The surface this binder covers is built mostly from helices. Acidic glutamates line much of it, an arginine sits among them, and leucines and a proline offer greasy footholds nearby, with loop residues at the edge. It belongs to ribosomal RNA large subunit methyltransferase H from Pseudomonadota, an enzyme that methylates ribosomal RNA. The binder is a nanobody, a single antibody domain that reaches its target mainly through three loops, CDR1, CDR2 and CDR3. Every structure and outcome here is computed, not measured in a laboratory.

The target sequence: MKIQIIAVGRKMPEWVDVACSDYLKRMPRELNIQLTTIALAQRKSRVSAEQLRRQEGALILKKIPRGSFSIALDEHGKQWSSLEWSEQMERWLPEYAQVNLIIGGPEGLADQCRKACAQTIALGRMTMPHALVRVVLIEQLYRASTLLSGHPYHRE

The starting nanobody: QVQLVESGGGLVQPGGSLRLSCAASGFTSRPSRMGWYRQAPGKQRELVARFIGGYWKVYADSVKGRFTISGDNAKNTVYLQMNSLKPEDTAVYYCNAAVFRRGPSGDYDDYWGQGTQVTVSS

Computed backbone of the complex, before any changes:
């Protein structure tokens, strides 16, 4: 199985890239977790938030293979505990060749992307800076993997 | 009715090898996990090796590089190849399978075999 994280924003602070890289290299090979970045839509005078979301959404949709299973990350989605993340990941393993986890840009996710997703999940009720969302997601995926494998990390 | 039947246990000298087999029958749903646990006298039962999702192999640190889990889907059988056996590997070895219960929770129905004794002694 492949887990593709599709995240808007290619240029991130160094601490984001270091944190993401550190957790990604720890992932079990069987999950094949990969980060795919999408270019941030250019903020020009008189471009609305909706137009920015739509531009970014079109690029996101190009990265979603036909027949793959997609989940949107949005603060208004259903919250999963770390245990629920591990259970869902375990259900995905025999069911899907590829799962996509989608993080929109600072303006949020376009409706066309939400409609392409089977589920919408929140990492929590708190609002987070855009760059932090991918770090938290990657850490939670690693934690879920250690719950499945029994690695002691998940107790921290 | 679910049944897990272990075989292949016995007495072996240090450095020797054994292959355990677990024949599974009676499952209506494919198990999400299948594998091996062991319990030495006076100790808690511990994971030795298992499949997750039918292909993700996980091993206890104490057996990595010495033990190999494998499966034969045509025979509904799971194997544990145990090489370079040590006295501390002496235990009763149990086959385990876990099946997801339906619903949003991660509850499992666990099934266990009767166990097979492995003794590593000179």
């Amino acid at each position: 199985m492949k887990i593709q994280i599709i995240a808007v924003g290619r240029k991130m602070p160094e601490w984001v890239d270091v944190a993401c890289s550190d957790y990604l290299k720890r992932m079990p090979r069987e999950l094949n977790i990969q980060l795919t970045t999408i270019a941030l839509a250019q903020r020009k005078s008189r471009v609305s938030a909706e137009q920015l979301r739509r531009q970014e959404g079109a690029l996101i949709l190009k990265k979603i293979p036909r027949g793959s299973f997609s989940i949107a990350l949005d603060e208004h989605g259903k919250q999963w505990s770390s245990l629920e993340w591990s259970e869902q990941m375990e259900r995905w393993l025999p069911e899907y060749a590829q799962v996509n986890l989608i993080i929109g840009g600072p303006e949020g996710l376009a409706d066309q992307c939400r409609k392409a997703c089977a589920q919408t999940i929140a990492l929590g009720r708190m609002t987070m800076p855009h760059a932090l969302v991918r770090v938290v997601l990657i850490e939670q995926l690693y934690r879920a993997s250690t719950l499945l494998s029994g690695h002691p990390y998940h107790r921290e | 009715q679910v049944q897990l039947v272990e075989s292949g246990g016995g007495l072996v000298q240090p450095g020797g090898s054994l292959r355990l087999s677990c024949a599974a029958s009676g499952f209506t749903s494919r198990p999400s996990r299948m594998g091996w646990y062991r319990q030495a006298p006076g100790k808690q039962r511990e994971l030795v090796a298992r499949f997750i999702g039918g292909y993700w192999k996980v091993y206890a640190d104490s057996v990595k590089g010495r033990f190999t889990i494998s499966g034969d889907n045509a025979k509904n059988t799971v194997y544990l190849q145990m090489n370079s056996l040590k006295p501390e590997d002496t235990a009763v070895y149990y086959c385990n399978a876990a099946v997801f219960r339906r619903g949003p929770s991660g509850d499992y129905d666990d099934y266990w075999g009767q166990g097979t004794q492995v003794t590593v002694s000179s």

Residues are numbered sequentially along each chain, not by an antibody scheme. In the starting model, the binder's Arg33 (CDR1) pairs with the target's Glu90, Tyr55 and Trp56 (CDR2) cover Glu30 and its neighbours, and CDR3 runs along Glu87, Glu90 and Arg91.

What do R33P, I52S and G103N together do to the interaction with the target? In the starting design, Arg33 packs against the target's Glu90 and forms a salt bridge with it. Ile52 (CDR2) packs on Glu90 and Leu148, and the backbone of Gly103 (CDR3) hydrogen-bonds to Arg91.

Prediction: they loosen it severely, so the starting design remains the best design so far. The model finds no trustworthy placement for the variant. Proline cannot supply arginine's charge opposite Glu90, which probably hurts, but the three mutations are not separated.

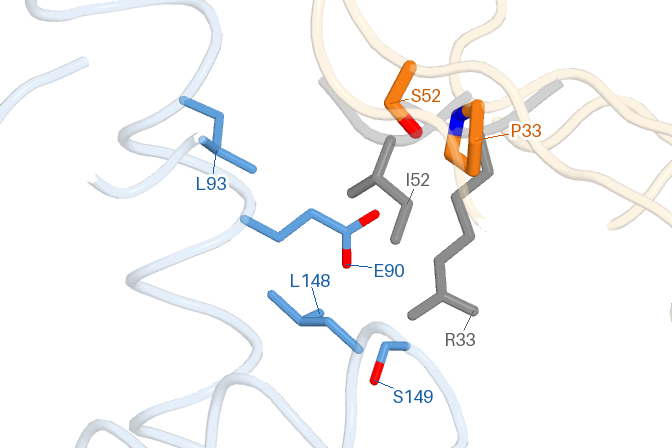
R33P and I52S, with the old side chains gray, the new ones orange and the target's Glu90, Leu93, Leu148 and Ser149 blue; the variant is laid onto the earlier design's pose. Dashes in these pictures mark polar contacts in a single prediction; the text counts only contacts that most of the models share.

Is complex formation with the target favoured or disfavoured by S105D with D107P? Both positions lie in CDR3, and both old residues only graze the target's Glu87.

Prediction: favoured, and this variant becomes the best design so far. Asp105 makes no lasting contact, while Pro107 stays just within reach of Glu87. These contacts don't explain the gain, nor do they show which mutation matters.

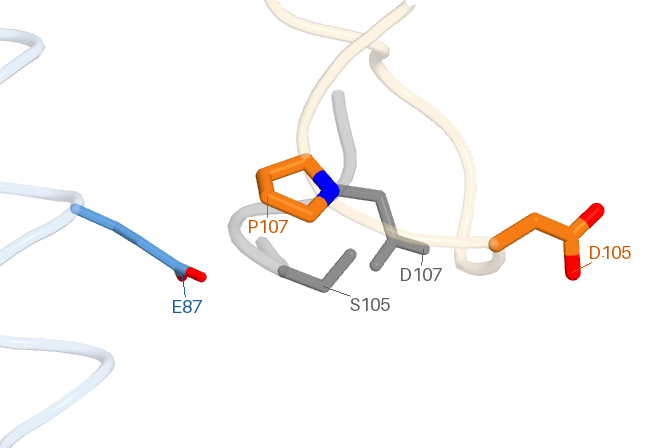
S105D and D107P, drawn with the target's Glu87.

Y55N: keep or toss, binding-wise? Tyr55 in CDR2 packs on the target's Glu30 and Leu93, and its side chain hydrogen-bonds to the backbone of Met1 and Leu93.

Prediction: toss; binding worsens greatly, and the best design so far stands. Asn55 holds no steady contact, although the binder's Trp56 now also packs on Leu31. Asparagine is smaller and has no aromatic ring, so it likely cannot fill tyrosine's place.

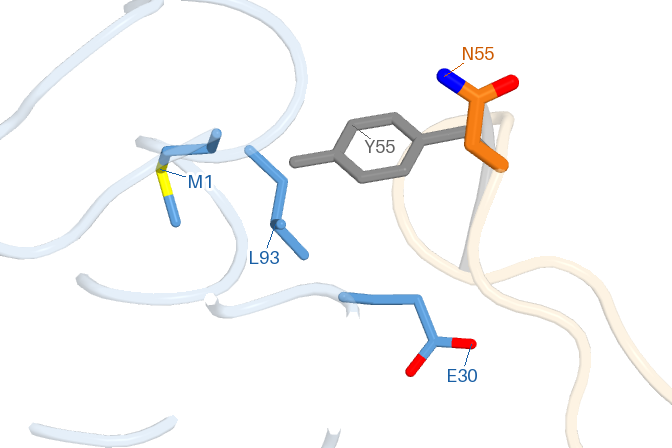
Y55N, drawn with the target's Met1, Glu30 and Leu93.

Is the Y55W variant predicted to bind the target more strongly? The same tyrosine is at stake, with its packing on Glu30 and Leu93 and its hydrogen bonds to the backbone of Met1 and Leu93.

Prediction: no, it appears comparable, and the tyrosine is kept. Trp55 packs on Met1, Glu30 and Leu93 and still hydrogen-bonds to the Leu93 backbone, though not to that of Met1. Another large aromatic residue with a polar group seems able to do much of the same work.

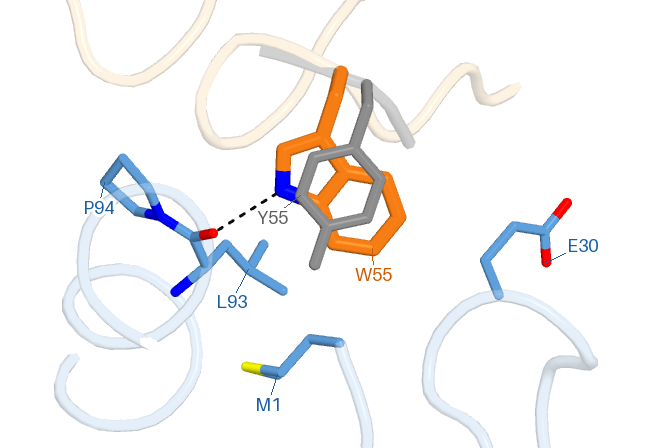
Y55W, drawn with the target's Met1, Glu30, Leu93 and Pro94.

What happens to the interaction when Y55G and Y108F are made together? Tyr55 has the contacts just described. Tyr108, in CDR3, packs on the target's Glu90 and hydrogen-bonds to it.

Prediction: it loosens badly, and the variant is set aside. No reliable pose emerges. Glycine has no side chain to pack, and phenylalanine lacks the hydroxyl that lets tyrosine hydrogen-bond, so either loss could contribute; this variant cannot apportion the damage.

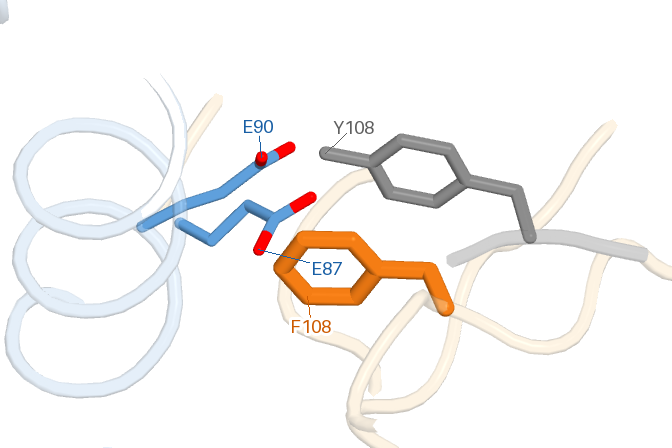
Y108F, drawn with the target's Glu87 and Glu90.

Is complex formation favoured or disfavoured by R30G, S32N and Y55F in one variant? In CDR1, Arg30 only brushes the target's Pro94, while Ser32 packs on Glu90 and hydrogen-bonds to it. Tyr55 again bridges Glu30, Leu93 and the backbone of Met1.

Prediction: strongly disfavoured; the best design so far is unchanged. The model gives no dependable interface to read. Y55F keeps the ring but removes the hydroxyl, a plausible source of trouble, yet the two CDR1 mutations may be equally to blame.

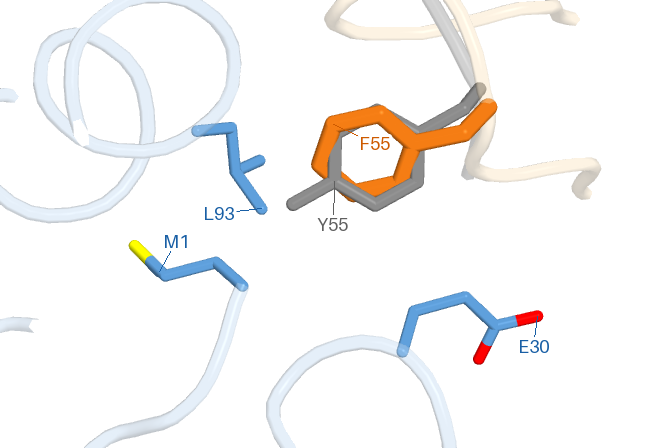
Y55F, drawn with the target's Met1, Glu30 and Leu93; the variant is laid onto the earlier design's pose.

R30N plus P107W: keep or toss? Arg30 lies lightly against the target's Pro94, and Pro107 lightly against Glu87.

Prediction: toss; binding is far worse, and neither mutation is carried forward. The variant has no pose worth trusting. Tryptophan is much bulkier than proline and may not fit beside Glu87, but the loss of Arg30's positive charge is mixed into the same result.

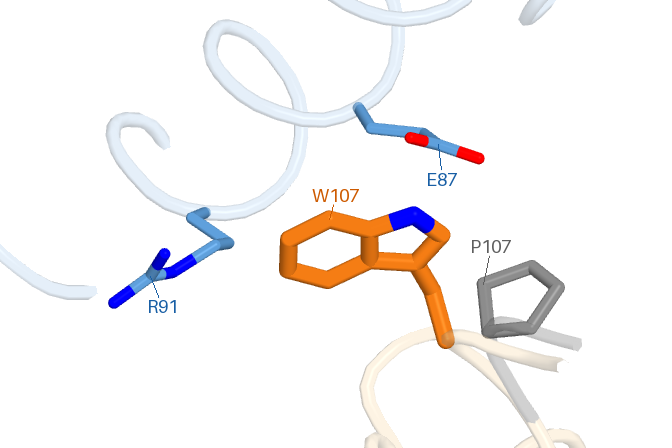
P107W, drawn with the target's Glu87 and Arg91.

Is the variant with V58S and F100M predicted to bind more strongly? Val58 (CDR2) packs on the target's Ser149. Phe100 (CDR3) packs on Glu90 and Arg91.

Prediction: no, it appears to bind more weakly, so both old residues stay. Yet Ser58 hydrogen-bonds to the backbone of Ser149, and Met100 packs on Glu87 as well as Glu90 and Arg91. Elsewhere, Tyr55 loses its hydrogen bond to the Leu93 backbone, while Trp56 and Arg101 gain contacts. The tally does not clearly account for the decline.

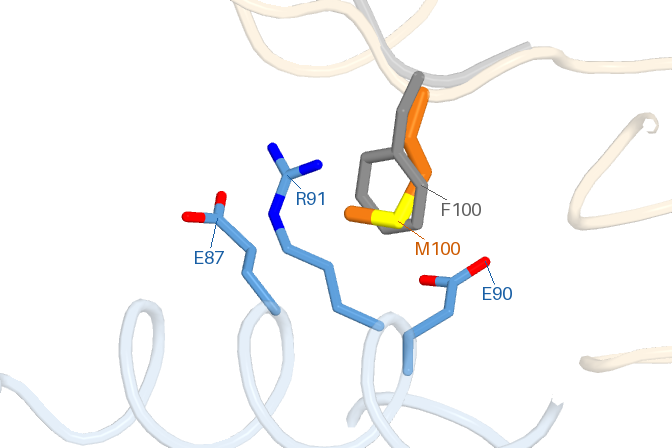
F100M, drawn with the target's Glu87, Glu90 and Arg91.

How do S32Y, F100Y and Y108F jointly affect the interaction? Ser32 and Tyr108 both pack on and hydrogen-bond to the target's Glu90, and Phe100 packs on Glu90 and Arg91.

Prediction: they loosen it drastically, and the best design so far holds its place. The modelled complex is too uncertain to yield contacts. Three changes crowd around Glu90, including a much larger residue at 32 and a lost hydroxyl at 108; which of them does the harm remains open.

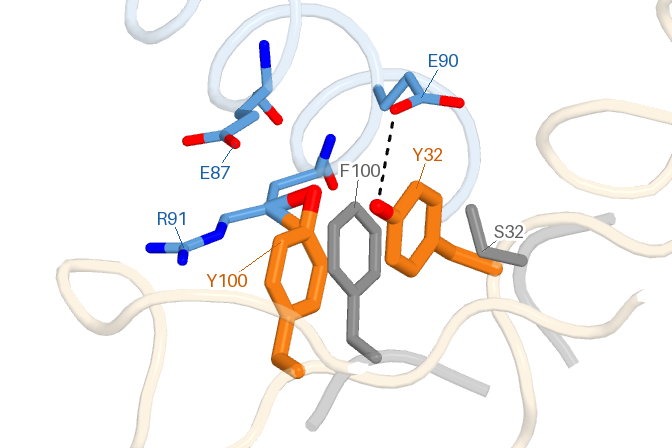
S32Y and F100Y, drawn with the target's Glu87, Glu90 and Arg91.

Does P31I favour or disfavour complex formation? Pro31 is in CDR1 and has no steady contact with the target.

Prediction: disfavoured, plainly though not drastically, and proline is retained. Ile31 touches nothing steadily either. Its neighbours even gain packing: Arg30 on Pro94, Trp56 on Leu31 and Tyr108 on Glu87. The contacts leave the loss unexplained.

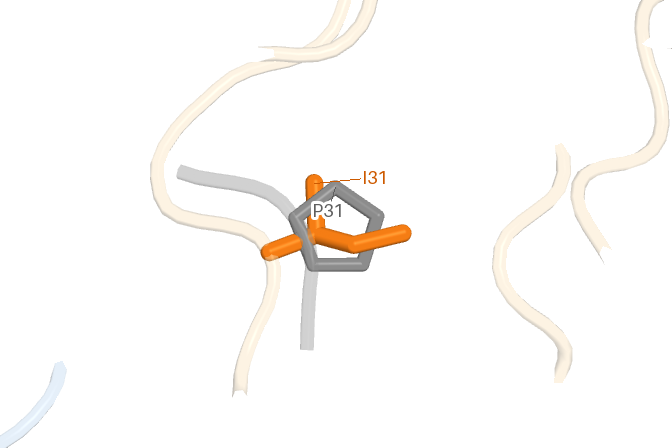
P31I, with no target residue close enough to be drawn.

Y108R: keep or toss, binding-wise? Tyr108 packs on the target's Glu90 and hydrogen-bonds to it.

Prediction: keep; binding improves, and Arg108 joins the best design so far. It forms a salt bridge with Glu90, a likely reason for the gain, since a positive charge suits an acidic partner. The backbones of Gly103 and Gly106 also now hydrogen-bond to Arg91, and Trp56 reaches Leu93, while Ile52 gives up its packing on Glu90.

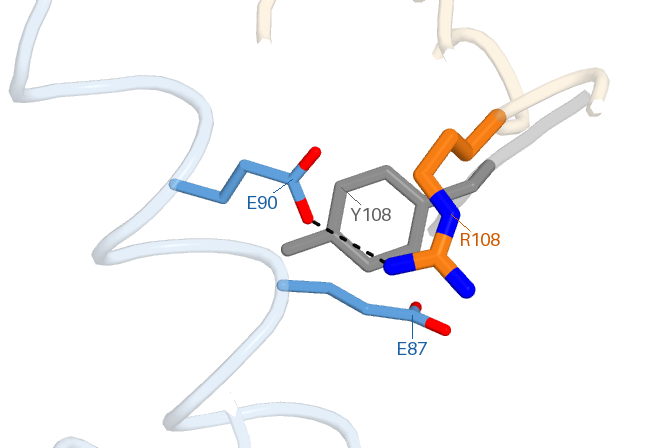
Y108R, drawn with the target's Glu87 and Glu90; the old binder is laid onto the new pose.

Would W56S, F100L and G103D together be predicted to give stronger binding? Trp56 (CDR2) packs broadly, on the target's Pro28, Glu30, Leu31, Leu93, Ser145, Leu148 and Ser149, and hydrogen-bonds to Glu30. Phe100 packs on Glu87, Glu90 and Arg91, and Gly103's backbone hydrogen-bonds to Arg91.

Prediction: no, it appears to bind much more weakly, and all three mutations are dropped. No credible pose survives. Serine is far too small to replace tryptophan's wide coverage, which probably matters, though the CDR3 changes share the result.

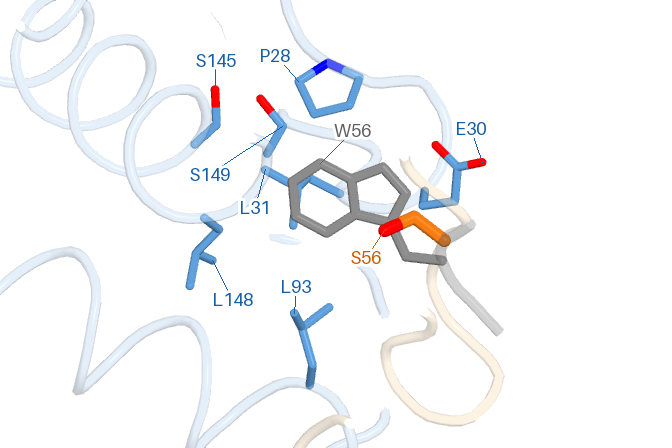
W56S, drawn with the target's Pro28, Glu30, Leu31, Leu93, Ser145, Leu148 and Ser149; the variant is laid onto the earlier design's pose.

What does Y55H with G106D do to the interaction? Tyr55 packs on the target's Glu30 and Leu93 and hydrogen-bonds to the backbone of Met1 and Leu93. Gly106, in CDR3, uses its own backbone to hydrogen-bond to Arg91.

Prediction: the pair loosens it, and the best design so far is unaltered. His55 makes no steady contact, whereas Asp106 preserves the backbone hydrogen bond to Arg91. The contacts point towards position 55, where the smaller histidine fails to replace tyrosine, but G106D is not cleared.

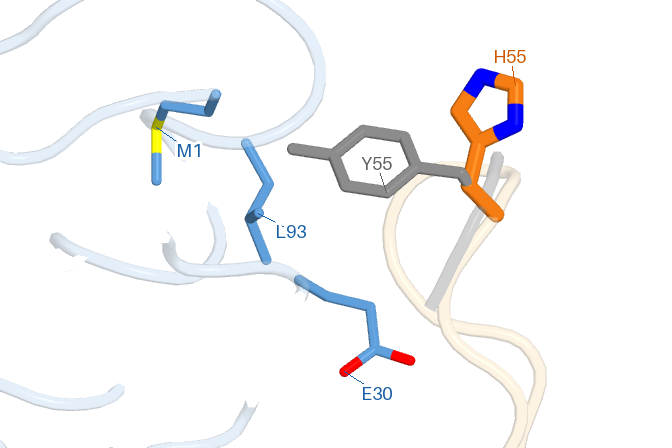
Y55H, drawn with the target's Met1, Glu30 and Leu93.

Is complex formation favoured or disfavoured by V99S? Val99 lies in CDR3, without a steady contact to the target.

Prediction: neither; formation is about the same, and valine stays for now. Ser99 makes no steady contact either, which fits the small effect.

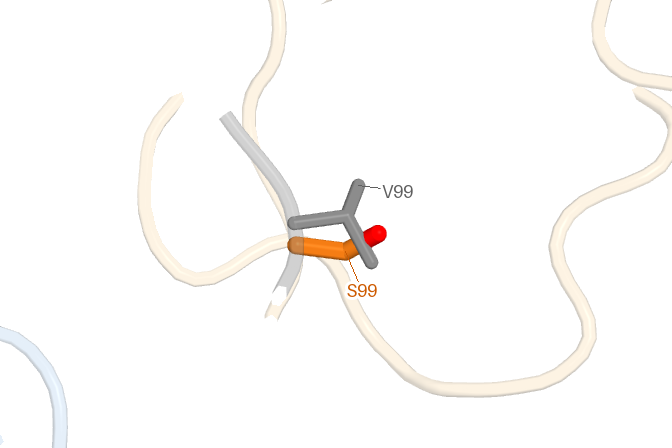
V99S, with no target residue close enough to be drawn.

S29Y, P31I and V99S as a set: keep or toss? Ser29 and Pro31 in CDR1 and Val99 in CDR3 all lack steady contacts with the target.

Prediction: keep; binding improves, and all three enter the best design so far. Tyr29 and Ser99 still make no steady contact, and Ile31 only skims Pro94. Nearby, however, Arg30 gains a salt bridge with the target's Glu95. That may help through opposite charges, but the set does not reveal which mutation brings it about.

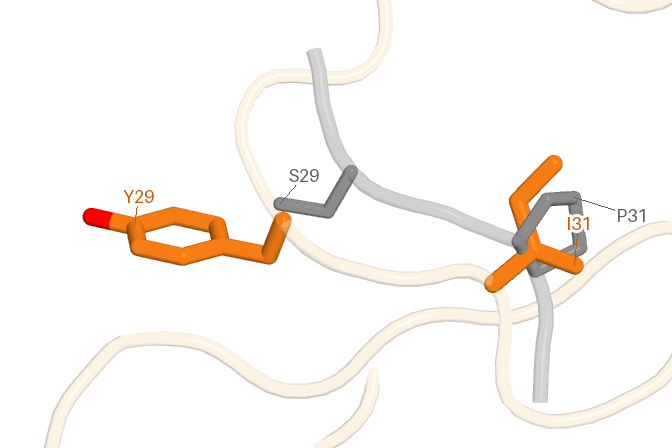
S29Y and P31I, with no target residue close enough to be drawn.

Is the S32D variant predicted to bind more strongly? Ser32 (CDR1) packs on the target's Glu90 and hydrogen-bonds to it.

Prediction: no, it appears to bind far more weakly, and serine remains. Asp32 loses Glu90 and merely grazes Pro94, and Arg30 loses its hydrogen bond to the Pro94 backbone. Two negative charges repel, so an aspartate facing Glu90 is a likely cause.

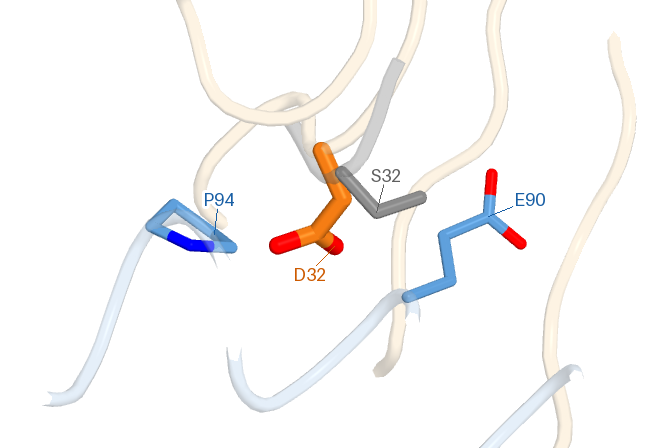
S32D, drawn with the target's Glu90 and Pro94.

What does W56Y do to the interaction? Trp56 packs on the target's Pro28, Glu30, Leu93, Ser145, Leu148 and Ser149.

Prediction: it loosens it, and tryptophan stays. Tyr56 keeps only Pro28, Glu30 and Leu148, although Ile52 picks up packing on Leu93. The smaller aromatic ring probably covers too little of the surface.

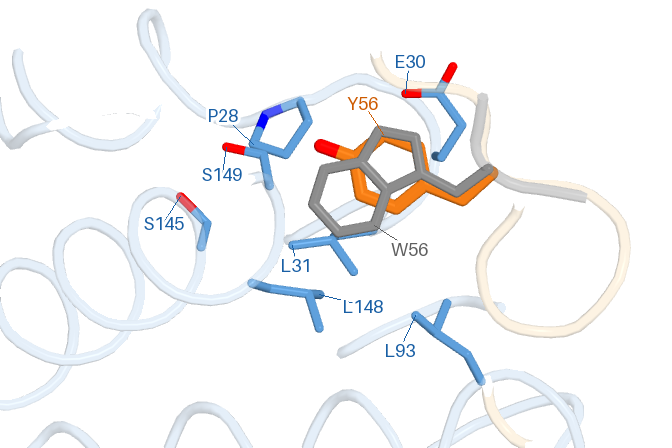
W56Y, drawn with the target's Pro28, Glu30, Leu31, Leu93, Ser145, Leu148 and Ser149.

The overall best is therefore the variant that added S29Y, P31I and V99S to the earlier S105D, D107P and Y108R. It is predicted to bind far better than the starting design, through an interface modelled with confidence. There, Asp105 forms a salt bridge with the target's Lys78, a contact absent when that mutation first appears.

The final nanobody: QVQLVESGGGLVQPGGSLRLSCAASGFTYRISRMGWYRQAPGKQRELVARFIGGYWKVYADSVKGRFTISGDNAKNTVYLQMNSLKPEDTAVYYCNAASFRRGPDGPRDDYWGQGTQVTVSS

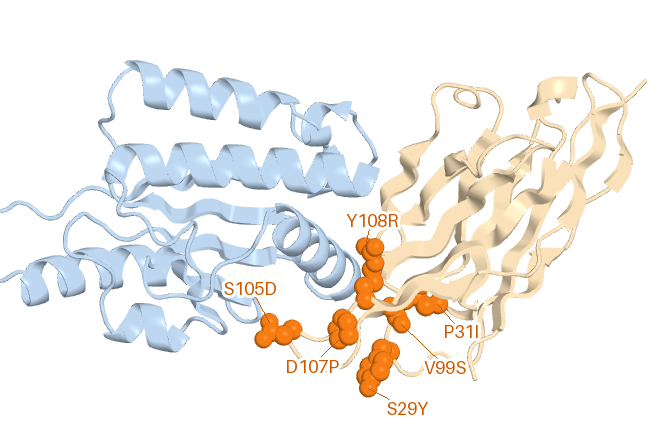
The whole final complex, with the target pale blue, the binder pale orange and the side chains that differ from the start shown as orange spheres.

What does this target want from a binder? Above all, the predictions favor complementing its acidic face. Arginine at 108 is the clearest case, improving on tyrosine by itself beside Glu90. Arg33 pairs with the same glutamate and Arg30 with Glu95; both look worth keeping, though their replacements are tried only alongside other mutations. At 32, a small, neutral serine suits Glu90, and aspartate is to be avoided.

CDR2 supplies the broad aromatic contact. Position 55 wants a large aromatic side chain that can also hydrogen-bond: tyrosine and tryptophan appear comparable, asparagine fails alone, and glycine, phenylalanine and histidine fail in company. Position 56 wants tryptophan's full breadth, since even tyrosine is predicted to weaken binding.

Phe100 and Val58 are best left alone, with the caution that their substitutes are never tested singly. In CDR3, proline at 107 with aspartate at 105 is favored as a pair, while tryptophan at 107 appears only in a failed combination. Finally, residues that touch nothing still deserve care: P31I is predicted to hurt alone in one background and to belong to a helpful set in a later one, so its value seems to depend on its surroundings.